Engineer: The target is an antitoxin Xre/MbcA/ParS-like toxin-binding domain-containing protein from Gammaproteobacteria.

Target sequence: MNHLHLASLTFQDLSEDVLKRSTQNVIVLFKHWQLKNEEECELLGGISPAQLAKFKRGTAHISGRDTIERVGNLLGIHKNLRILYPYNREIVYQWIKGRNQKLHNLRPLDIMLEQGYIGIAQIRRLTDFMRGQ

Starting minibinder: MSEEELSELLEEKAKKLMGSKYDDDVIKKALKNPAFAKAFLEAYLMGVSDSELESGFDEYIKALLSSSSSSSEAKEVIKKLSKLGKIFDDLPKE

In silico complex, binder last:
């Protein structure tokens, strides 16, 4: 964006920038989580591999209520974990694959993959609770 | 996704956060400011908690309703909300 213009930017222009950056963020997060392509597609709402490839190339951004809400929760889980474990990136990146006693010895990733949006929201709520939110 | 659809999503989230405290018309009016709407969307998508989003929205509405009508107060609230949306160094910035 060229900020030398005196004209106001539209919400459409501003929101596309946010959507592009959040797409980049969730793709980088998936890399840190070392997910399979199939898992990445499922976490974004059952998107096609072709659509996932566009996100990875940066030629498209997320859209639609379901995907946007999933991404917000996924990035929220990461933000919570970074706050909980500020000095240990290994714990932050491996947490979703670790069996968790509060989840009856299931992995958070298993819940997110099997229960769709509701599972993602439940894990977000768990990490919010752990953080005192 | 159309601008209308995205605006509806933001309004729904904002009503869930603020509906017990403000009328829908007040919430909708706040979101008509593009800079605030962008900061709110960004904070939401970058994983800012509901508690922090609620606090920022509340501060913004209070700044708008101030009898001093200071646009600098509203701009400061937008800056504060944007800082909450700041990502960690292990994810892309912007």
């Amino acid at each position: 964006m060229n900020h030398l213009h005196l004209a106001s930017l539209t919400f459409q222009d501003l929101s596309e920038d946010v959507l592009k950056r959040s797409t980049q963020n969730v793709i980088v997060l998936f890399k840190h989580w070392q997910l399979k392509n199939e898992e990445e597609c499922e976490l974004l709402g059952g998107i096609s591999p072709a659509q996932l490839a566009k996100f990875k190339r940066g030629t498209a951004h997320i859209s639609g209520r379901d995907t946007i809400e999933r991404v917000g929760n996924l990035l929220g889980i990461h933000k919570n974990l970074r706050i909980l474990y500020p000095y240990n990136r290994e714990i932050v990146y491996q947490w979703i694959k670790g069996r968790n006693q509060k989840l009856h010895n299931l992995r958070p990733l298993d819940i997110m993959l099997e229960q769709g949006y509701i599972g993602i929201a439940q894990i977000r709520r768990l990490t919010d609770f752990m953080r005192g939110q | 996704m159309s601008e209308e659809e995205l605006s509806e999503l933001l309004e729904e989230k904002a009503k869930k956060l603020m509906g017990s405290k403000y009328d829908d018309d007040v919430i909708k009016k706040a979101l008509k400011n593009p800079a605030f709407a962008k900061a709110f969307l960004e904070a939401y998508l970058m994983g800012v908690s509901d508690s922090e989003l609620e606090s920022g929205f509340d501060e913004y509405i209070k700044a708008l309703l101030s009898s001093s009508s200071s646009s600098s107060e509203a701009k400061e609230v937008i800056k504060k909300l944007s800082k909450l949306g700041k990502i960690f160094d292990d994810l892309p910035k912007e």

All structures and binding effects here are predictions, not experimental measurements.

The first binder mutant has asparagine in place of Glu3, arginine in place of Lys86 and alanine in place of Asp89. On the target, Glu3 touches Gln12, Lys86 grazes Lys79, and Asp89 forms salt bridges with Arg82 and Arg89. Is the effect on affinity positive, negative or null?

Analyst: About null in the prediction, so the starting design remains the parent sequence. Asn3 still touches target Gln12, and Ala89 trades the salt bridges for a backbone hydrogen bond to target Asn25, suggesting those bridges are dispensable.

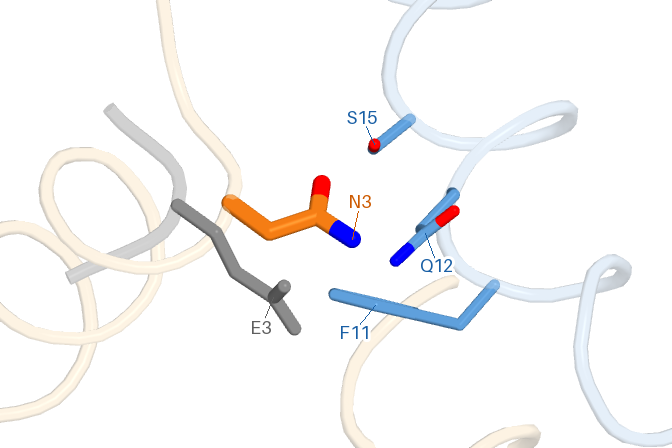
Asparagine (orange) in place of binder Glu3 (gray), with target Phe11, Gln12 and Ser15 (blue). Only one of the repeated predictions is pictured each time, with dashes for its possible hydrogen bonds; the text goes by what most predictions agree on, which may be fewer bonds.

Engineer: Next come phenylalanine in place of Tyr44, valine in place of Met46, alanine in place of Ser51 and leucine in place of Asp90. Met46 rests against target Arg21 and Ser22, while Asp90 has polar contacts with target His78, Arg82 and Tyr93. Is binding diminished?

Analyst: Yes, predicted binding is greatly diminished. Val46 only skims the target, and Leu90 lies against target Lys79 and Arg82 without a salt bridge. Either loss could contribute.

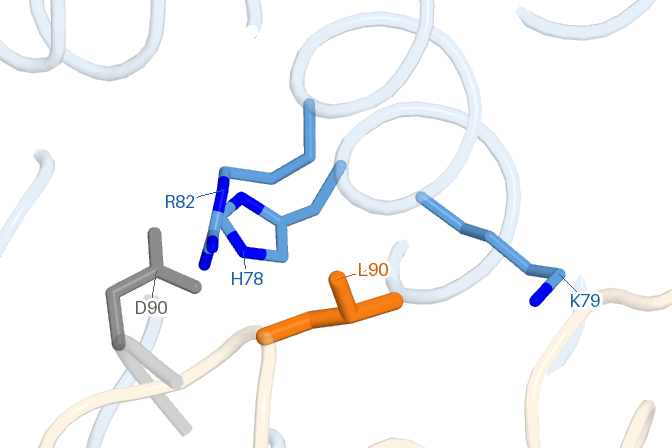
Leucine in place of binder Asp90, overlaid near target His78, Lys79 and Arg82.

Engineer: Take methionine in place of both Lys38 and Leu45, tyrosine in place of Gly47 and histidine in place of Glu52. Their respective target partners include Leu14, Ile68, Arg124 and Arg131. Describe the change in predicted affinity.

Analyst: It falls steeply. No reliable bound arrangement emerges, so contacts cannot explain why.

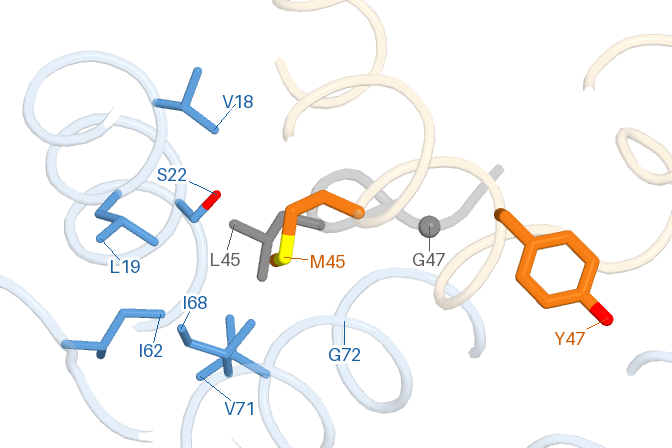
Methionine and tyrosine in place of binder Leu45 and Gly47, with target Ser22, Ile68 and Gly72.

Engineer: Now threonine in place of Glu3, asparagine in place of Gly47, glutamate in place of Phe88 and aspartate in place of Pro92. Gly47's backbone bonds to target Arg124, Phe88 covers target Lys79 and Arg82, and Pro92 touches target Val28. Is the effect positive, negative or null?

Analyst: Negative, as modelled. Asp92 pairs with target Arg89, but Asn47 bonds to target Asn73 instead of Arg124, and Glu88 loses the ring's packing. These losses may outweigh the new salt bridge.

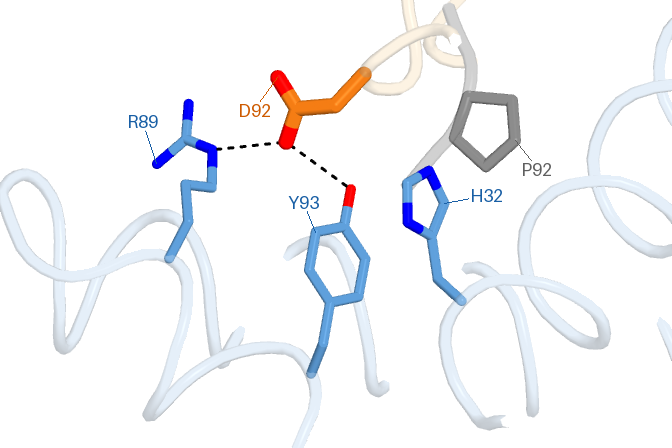
Aspartate in place of binder Pro92, overlaid near target His32, Arg89 and Tyr93.

Engineer: Consider valine in place of Leu10 and tyrosine in place of both Glu12 and Glu94. The originals contact target Phe11, Arg65 and Arg21, respectively. Is binding diminished?

Analyst: No, predicted binding is about the same, and the parent sequence stays. Val10 hardly reaches target Phe11, while Tyr12 and Tyr94 lean on target Arg65 and Lys31. Aromatic packing may offset Glu12's lost salt bridge.

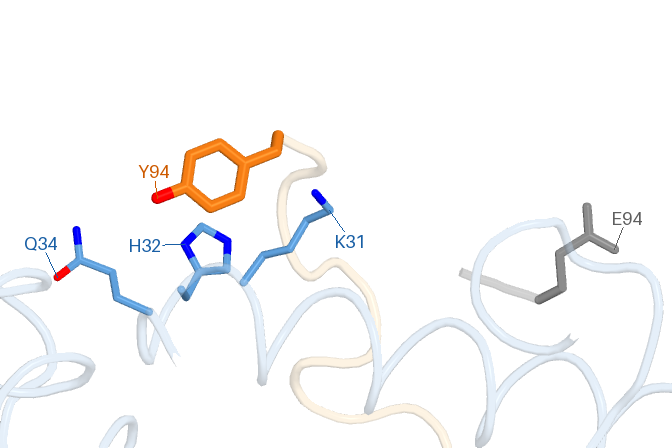
Tyrosine in place of binder Glu94, overlaid near target Lys31, His32 and Gln34.

Engineer: This mutant has serine in place of Leu9, asparagine in place of Lys32, glutamine in place of Lys38 and phenylalanine in place of Met46. Lys32 has no steady partner; the others touch target Ile68, Val18 and Ser22, respectively. How does predicted affinity respond?

Analyst: It drops sharply, and the binder cannot be placed with confidence, leaving the cause unresolved.

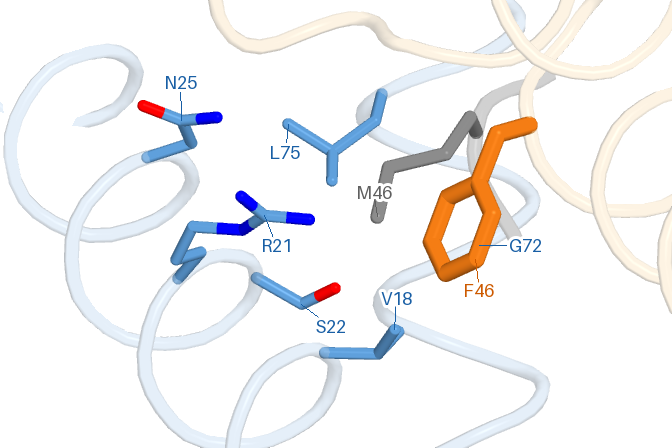
Phenylalanine in place of binder Met46, with target Arg21, Ser22 and Leu75.

Engineer: Try leucine in place of Glu3, phenylalanine in place of Pro34, aspartate in place of Gly47 and glutamine in place of Glu94. The originals meet target Gln12, Phe11, Arg124 and Arg21, in that order. Positive, negative or null?

Analyst: Strongly negative in the prediction, with no dependable structure to interpret. Gly47 is one suspect, since glycine permits loop conformations that other residues strain to adopt.

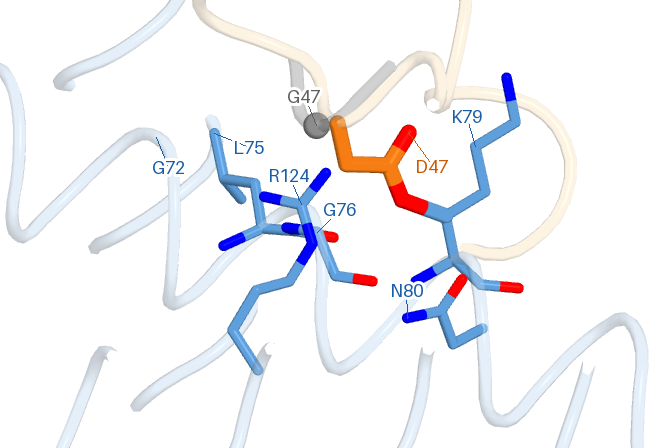
Aspartate in place of binder Gly47, with target Gly72, Gly76 and Arg124.

Engineer: Next are glutamine in place of Ser7, phenylalanine in place of Leu9, serine in place of Lys38 and asparagine in place of Phe88. On the target, Leu9 touches Arg65 and Ile68, Lys38 sits near the similarly charged Arg21, and Phe88 covers Lys79 and Arg82. Is binding diminished?

Analyst: No, predicted binding is enhanced, and this becomes the parent sequence. Phe9 also reaches target Glu69, which gains a salt bridge with binder Lys13. Ser38 still touches target Leu14, while Asn88 has no steady contact. Broader packing and less repulsion may help, though no change is isolated.

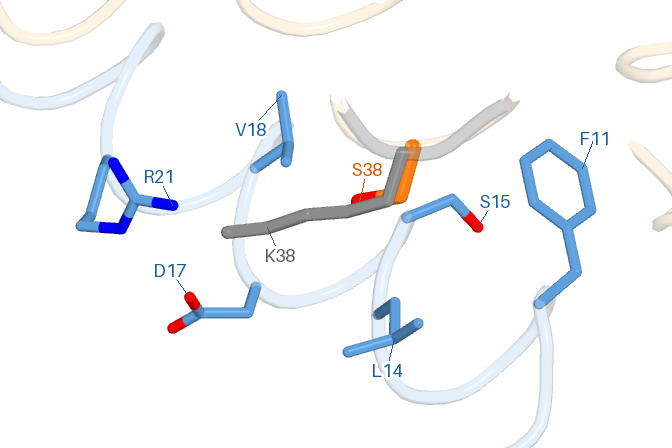
Serine in place of binder Lys38, with target Leu14, Val18 and Arg21.

Engineer: Now lysine in place of Ala35, methionine in place of Tyr44 and aspartate in place of Ser49. Ala35 grazes target Leu14, Tyr44 touches target Ile68 and Glu69, and Ser49 hydrogen-bonds to target Gln133. Describe the change in predicted affinity.

Analyst: It holds roughly steady, so the parent sequence stays. Asp49 gains a salt bridge to target Arg131 as binder Glu52 loses its own, perhaps an even exchange.

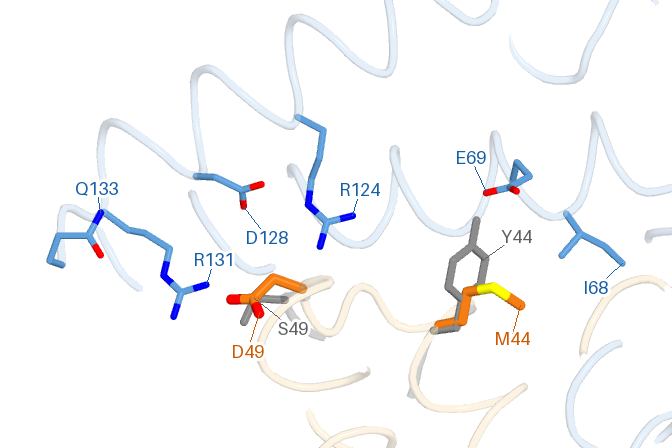
Aspartate and methionine in place of binder Ser49 and Tyr44, with target Ile68, Glu69 and Arg131.

Engineer: Take valine in place of Met1, glutamate in place of Phe9 and tyrosine in place of Met46. On the target, Met1 meets Ser63 and Gly64, Phe9 spans Arg65, Ile68 and Glu69, and Met46 now touches Asn25. Is the effect positive, negative or null?

Analyst: The computed effect is strongly negative. Tyr46 adds hydrogen bonds, but Glu9 loses target Ile68 and approaches target Glu69, whose bridge to binder Lys13 disappears. Repulsion between the glutamates plausibly contributes.

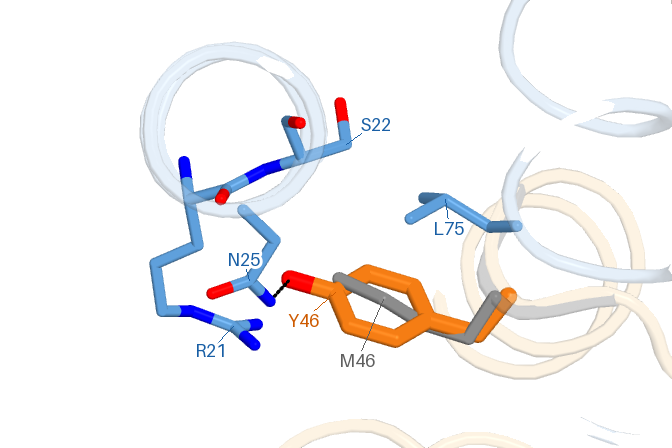
Tyrosine in place of binder Met46, with target Arg21, Ser22 and Asn25.

Engineer: Consider isoleucine in place of Phe9, aspartate in place of Ser49 and valine in place of Pro92. The originals touch the target's Arg65 patch, Gln133 and His32, respectively. Is binding diminished?

Analyst: No, it is predicted to improve, and this mutant becomes the parent sequence. Ile9 keeps target Arg65, Asp49 bridges target Lys79, Arg124 and Arg131 despite nearby Asp128, and Val92 nestles against target Asn25, Val28 and His78. Charge pairing and nonpolar packing may both help, but Asp49 also appears in a neutral mutant and cannot take sole credit.

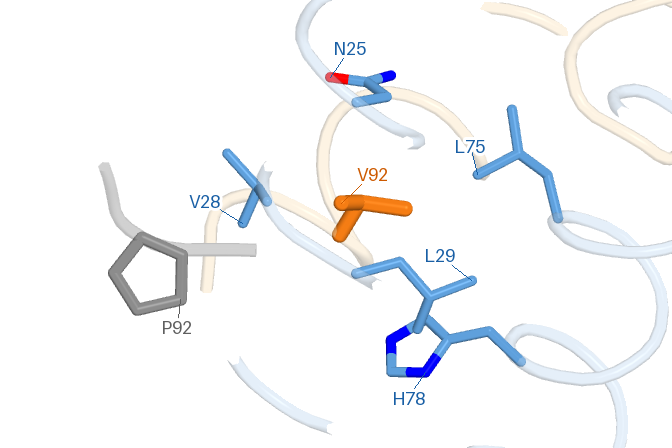
Valine in place of binder Pro92, overlaid near target Asn25, Val28 and His78.

Engineer: Try isoleucine in place of both Ala37 and Asp89, phenylalanine in place of Leu45 and methionine in place of Leu91. On the target, Ala37 touches Phe11, Asp89 pairs with Arg21, Leu45 fits against Ser22, Ile68 and Val71, and Leu91 meets Lys79 and Arg82. What happens to predicted affinity?

Analyst: It falls a long way. Phe45 shifts toward target Val18 and Leu19, Ile89 cannot form a salt bridge, and binder Asp49 loses target Lys79 and Arg124. The bulkier ring may displace the neighboring loop.

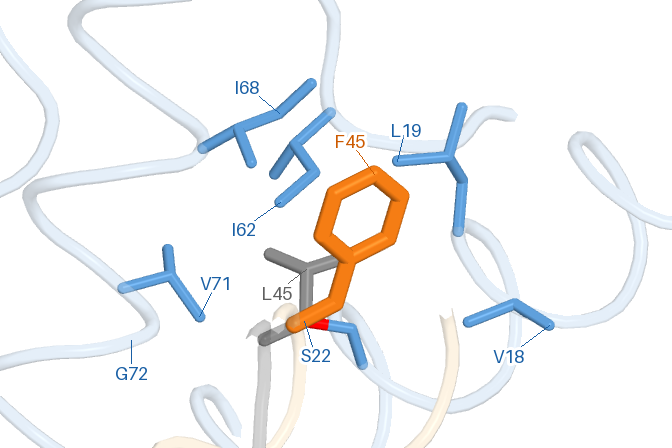
Phenylalanine in place of binder Leu45, with target Val18, Leu19 and Ile68.

Engineer: Next come phenylalanine in place of Leu6, isoleucine in place of Glu12 and threonine in place of Leu91. Leu6 touches target Phe11, Glu12 pairs with target Arg65, and Leu91 lies along target Lys79 and Arg82. Positive, negative or null?

Analyst: Strongly negative, as predicted. Phe6 reaches more of the target, but Ile12 gives up the salt bridge and Thr91 makes only backbone bonds. Since an earlier mutant tolerates losing that bridge, the missing leucine packing is a likelier suspect.

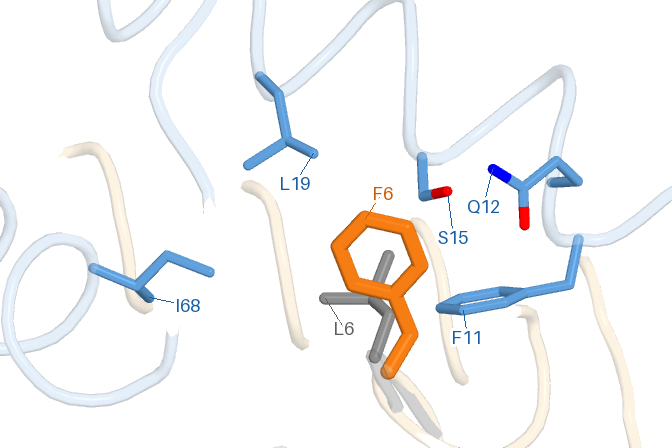
Phenylalanine in place of binder Leu6, with target Phe11, Gln12 and Leu19.

Engineer: Now aspartate in place of Ser38, arginine in place of Glu42 and proline in place of Glu94. Ser38 touches target Leu14, and the glutamates pair with target Arg21 and Arg82, respectively. Is binding diminished?

Analyst: Yes, severely, in the model. Asp38 keeps its contact, Arg42 pairs with target Asp17, and Pro94 moves to target Val28 and His32. Losing both original bridges while rearranging the binder's tail may be responsible.

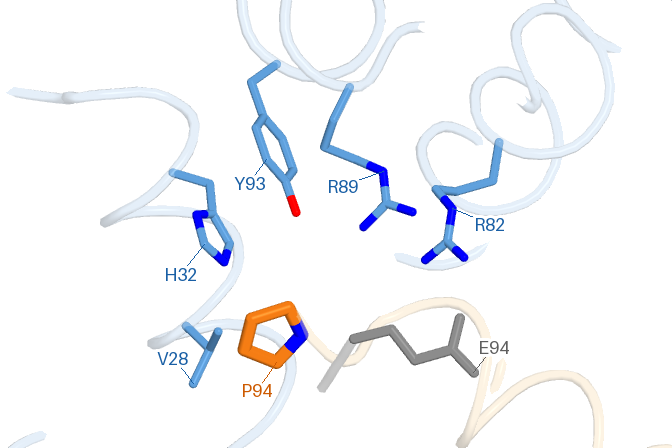
Proline in place of binder Glu94, with target Val28, His32 and Arg82.

Engineer: Take isoleucine in place of Gln7, leucine in place of Gly47 and proline in place of Asp89. On the target, Gln7 grazes Phe11, Gly47 bonds to Arg124, and Asp89 engages Arg21 and Asn25. Describe the change in predicted affinity.

Analyst: It falls sharply, with no trustworthy complex to inspect. Leucine might crowd the loop, or proline might disrupt the binder's last helix.

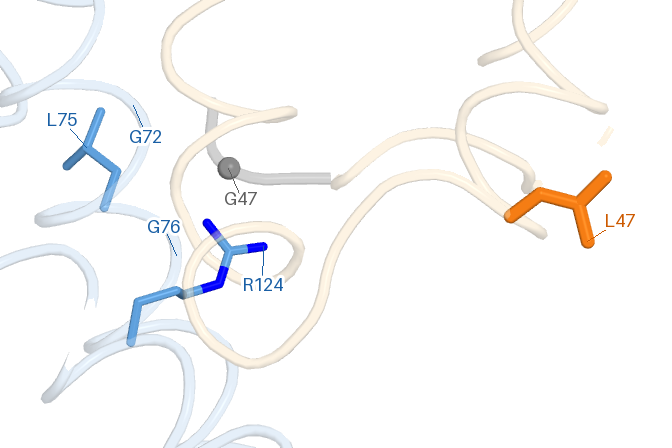
Leucine in place of binder Gly47, overlaid on the parent structure near target Gly72, Gly76 and Arg124.

Engineer: Consider tyrosine in place of Glu12, threonine in place of Leu45 and aspartate in place of Met46. Glu12 pairs with target Arg65, Leu45 reaches target Ile68 and Val71, and Met46 covers target Arg21 and Ser22. Is the effect positive, negative or null?

Analyst: Negative by a wide predicted margin. Thr45 touches only target Ser22, and Asp46 turns to pair with target Lys79. That bridge probably cannot repay the lost hydrophobic packing.

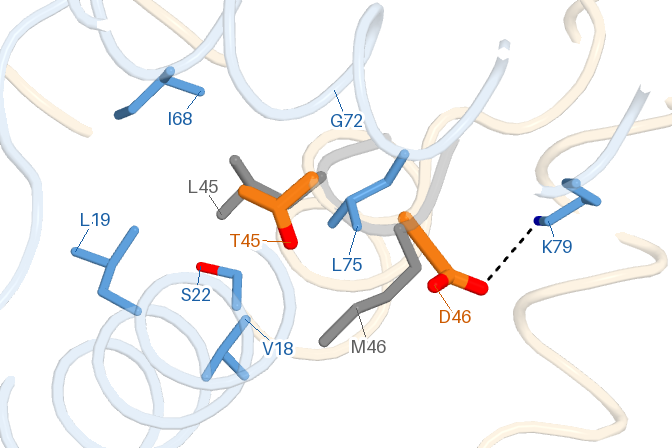
Threonine and aspartate in place of binder Leu45 and Met46, with target Ser22, Ile68 and Lys79.

Engineer: This mutant has alanine in place of Glu3, leucine in place of Glu42, lysine in place of Glu76 and arginine in place of Lys80. Glu3 touches target Phe11, Glu42 meets target Val18 and Arg21, and the others lack steady contacts. Is binding diminished?

Analyst: No, predicted binding is essentially unchanged, and the parent sequence stays. Ala3 touches target Gln12, and Leu42 keeps target Val18, suggesting that packing can suffice there without the salt bridge.

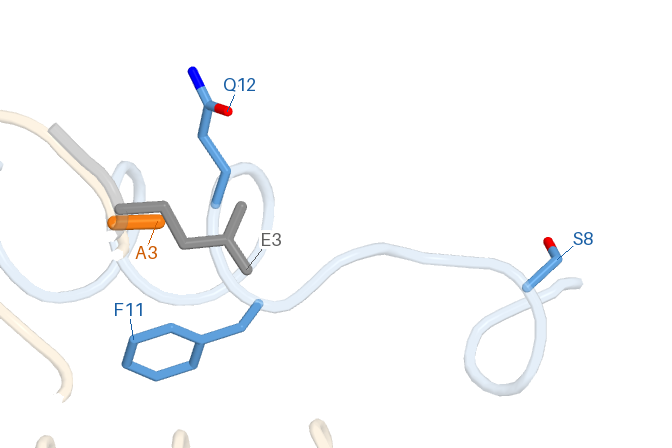
Alanine in place of binder Glu3, with target Ser8, Phe11 and Gln12.

Engineer: Try valine in place of both Leu41 and Leu45, tyrosine in place of Asp49 and tryptophan in place of Leu91. On the target, Leu41 touches Ser15 and Val18, Leu45 reaches Ile68 and Val71, Asp49 engages the basic cluster around Arg124, and Leu91 meets Arg82. How does predicted affinity respond?

Analyst: It drops steeply. Trp91 adds target Ile83, but Val41 scarcely reaches its partners, Val45 loses target Ile68 and Val71, and Tyr49 trades salt bridges for hydrogen bonds. Shorter reach and lost charge may both matter.

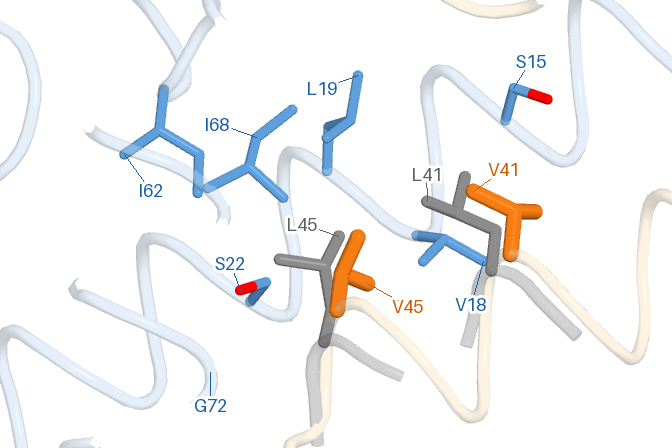
Valine in place of binder Leu41 and Leu45, with target Ser15, Val18, Ser22 and Ile68.

Engineer: Now aspartate in place of both Glu3 and Asn88, tyrosine in place of Gly47 and glutamine in place of Glu94. The originals contact target Phe11, Lys79, Arg124 and Arg82, respectively. Positive, negative or null?

Analyst: Strongly negative in the prediction. The placement is too uncertain to read contacts, though the result fits the other mutants lacking Gly47.

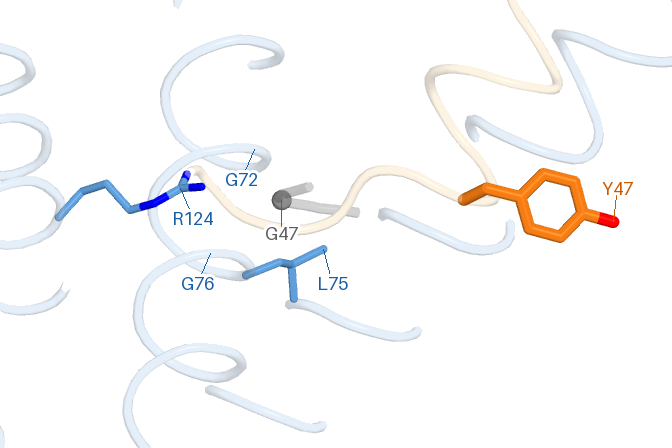
Tyrosine in place of binder Gly47, overlaid on the parent structure near target Gly72, Gly76 and Arg124.

Engineer: Which design is best overall?

Analyst: The current parent sequence, predicted to bind far better than the start. It carries Gln7, Ile9, Ser38, Asp49, Asn88 and Val92.

Final sequence: MSEEELQEILEEKAKKLMGSKYDDDVIKKALKNPAFASAFLEAYLMGVDDSELESGFDEYIKALLSSSSSSSEAKEVIKKLSKLGKINDDLVKE

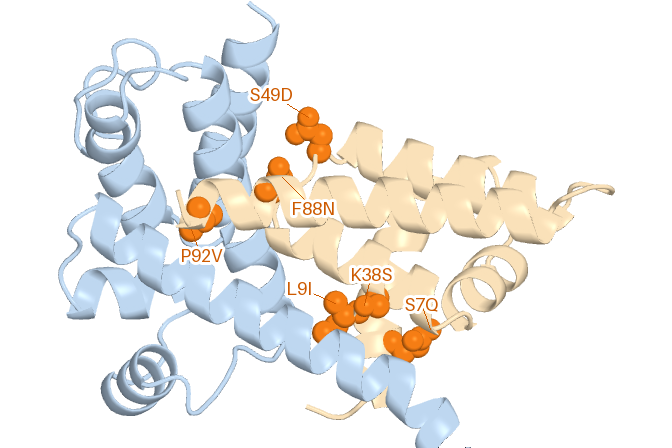
The final complex, with the target pale blue, the binder pale orange and side chains that differ from the start as orange spheres.

Engineer: What does this target want from a binder?

Analyst: Because the changes come in groups, preferences at single positions are inferences. The predictions favor a hydrophobic center, with binder Leu41, Leu45 and Met46 against target Val18, Ser22, Ile68 and Val71. Binder Leu6, Leu10, Pro34 and Ala37 surround target Phe11. Binder position 9 suits a hydrophobic side chain beside target Arg65, and position 38 suits a small neutral one.

In the binder's loop, they favor Gly47, whose backbone bonds to target Arg124, and Asp49 facing target Lys79, Arg124 and Arg131. Near the tail, they favor Leu91 against target Lys79 and Arg82, and Val92 against target Val28 and His78. Binder positions 3, 12 and 42 can tolerate some uncharged replacements.

The predictions argue against serine or glutamate at binder position 9, and against replacing Leu45, Met46, Gly47 or Leu91: every mutant that alters one of those residues fares worse, even when it gains contacts elsewhere.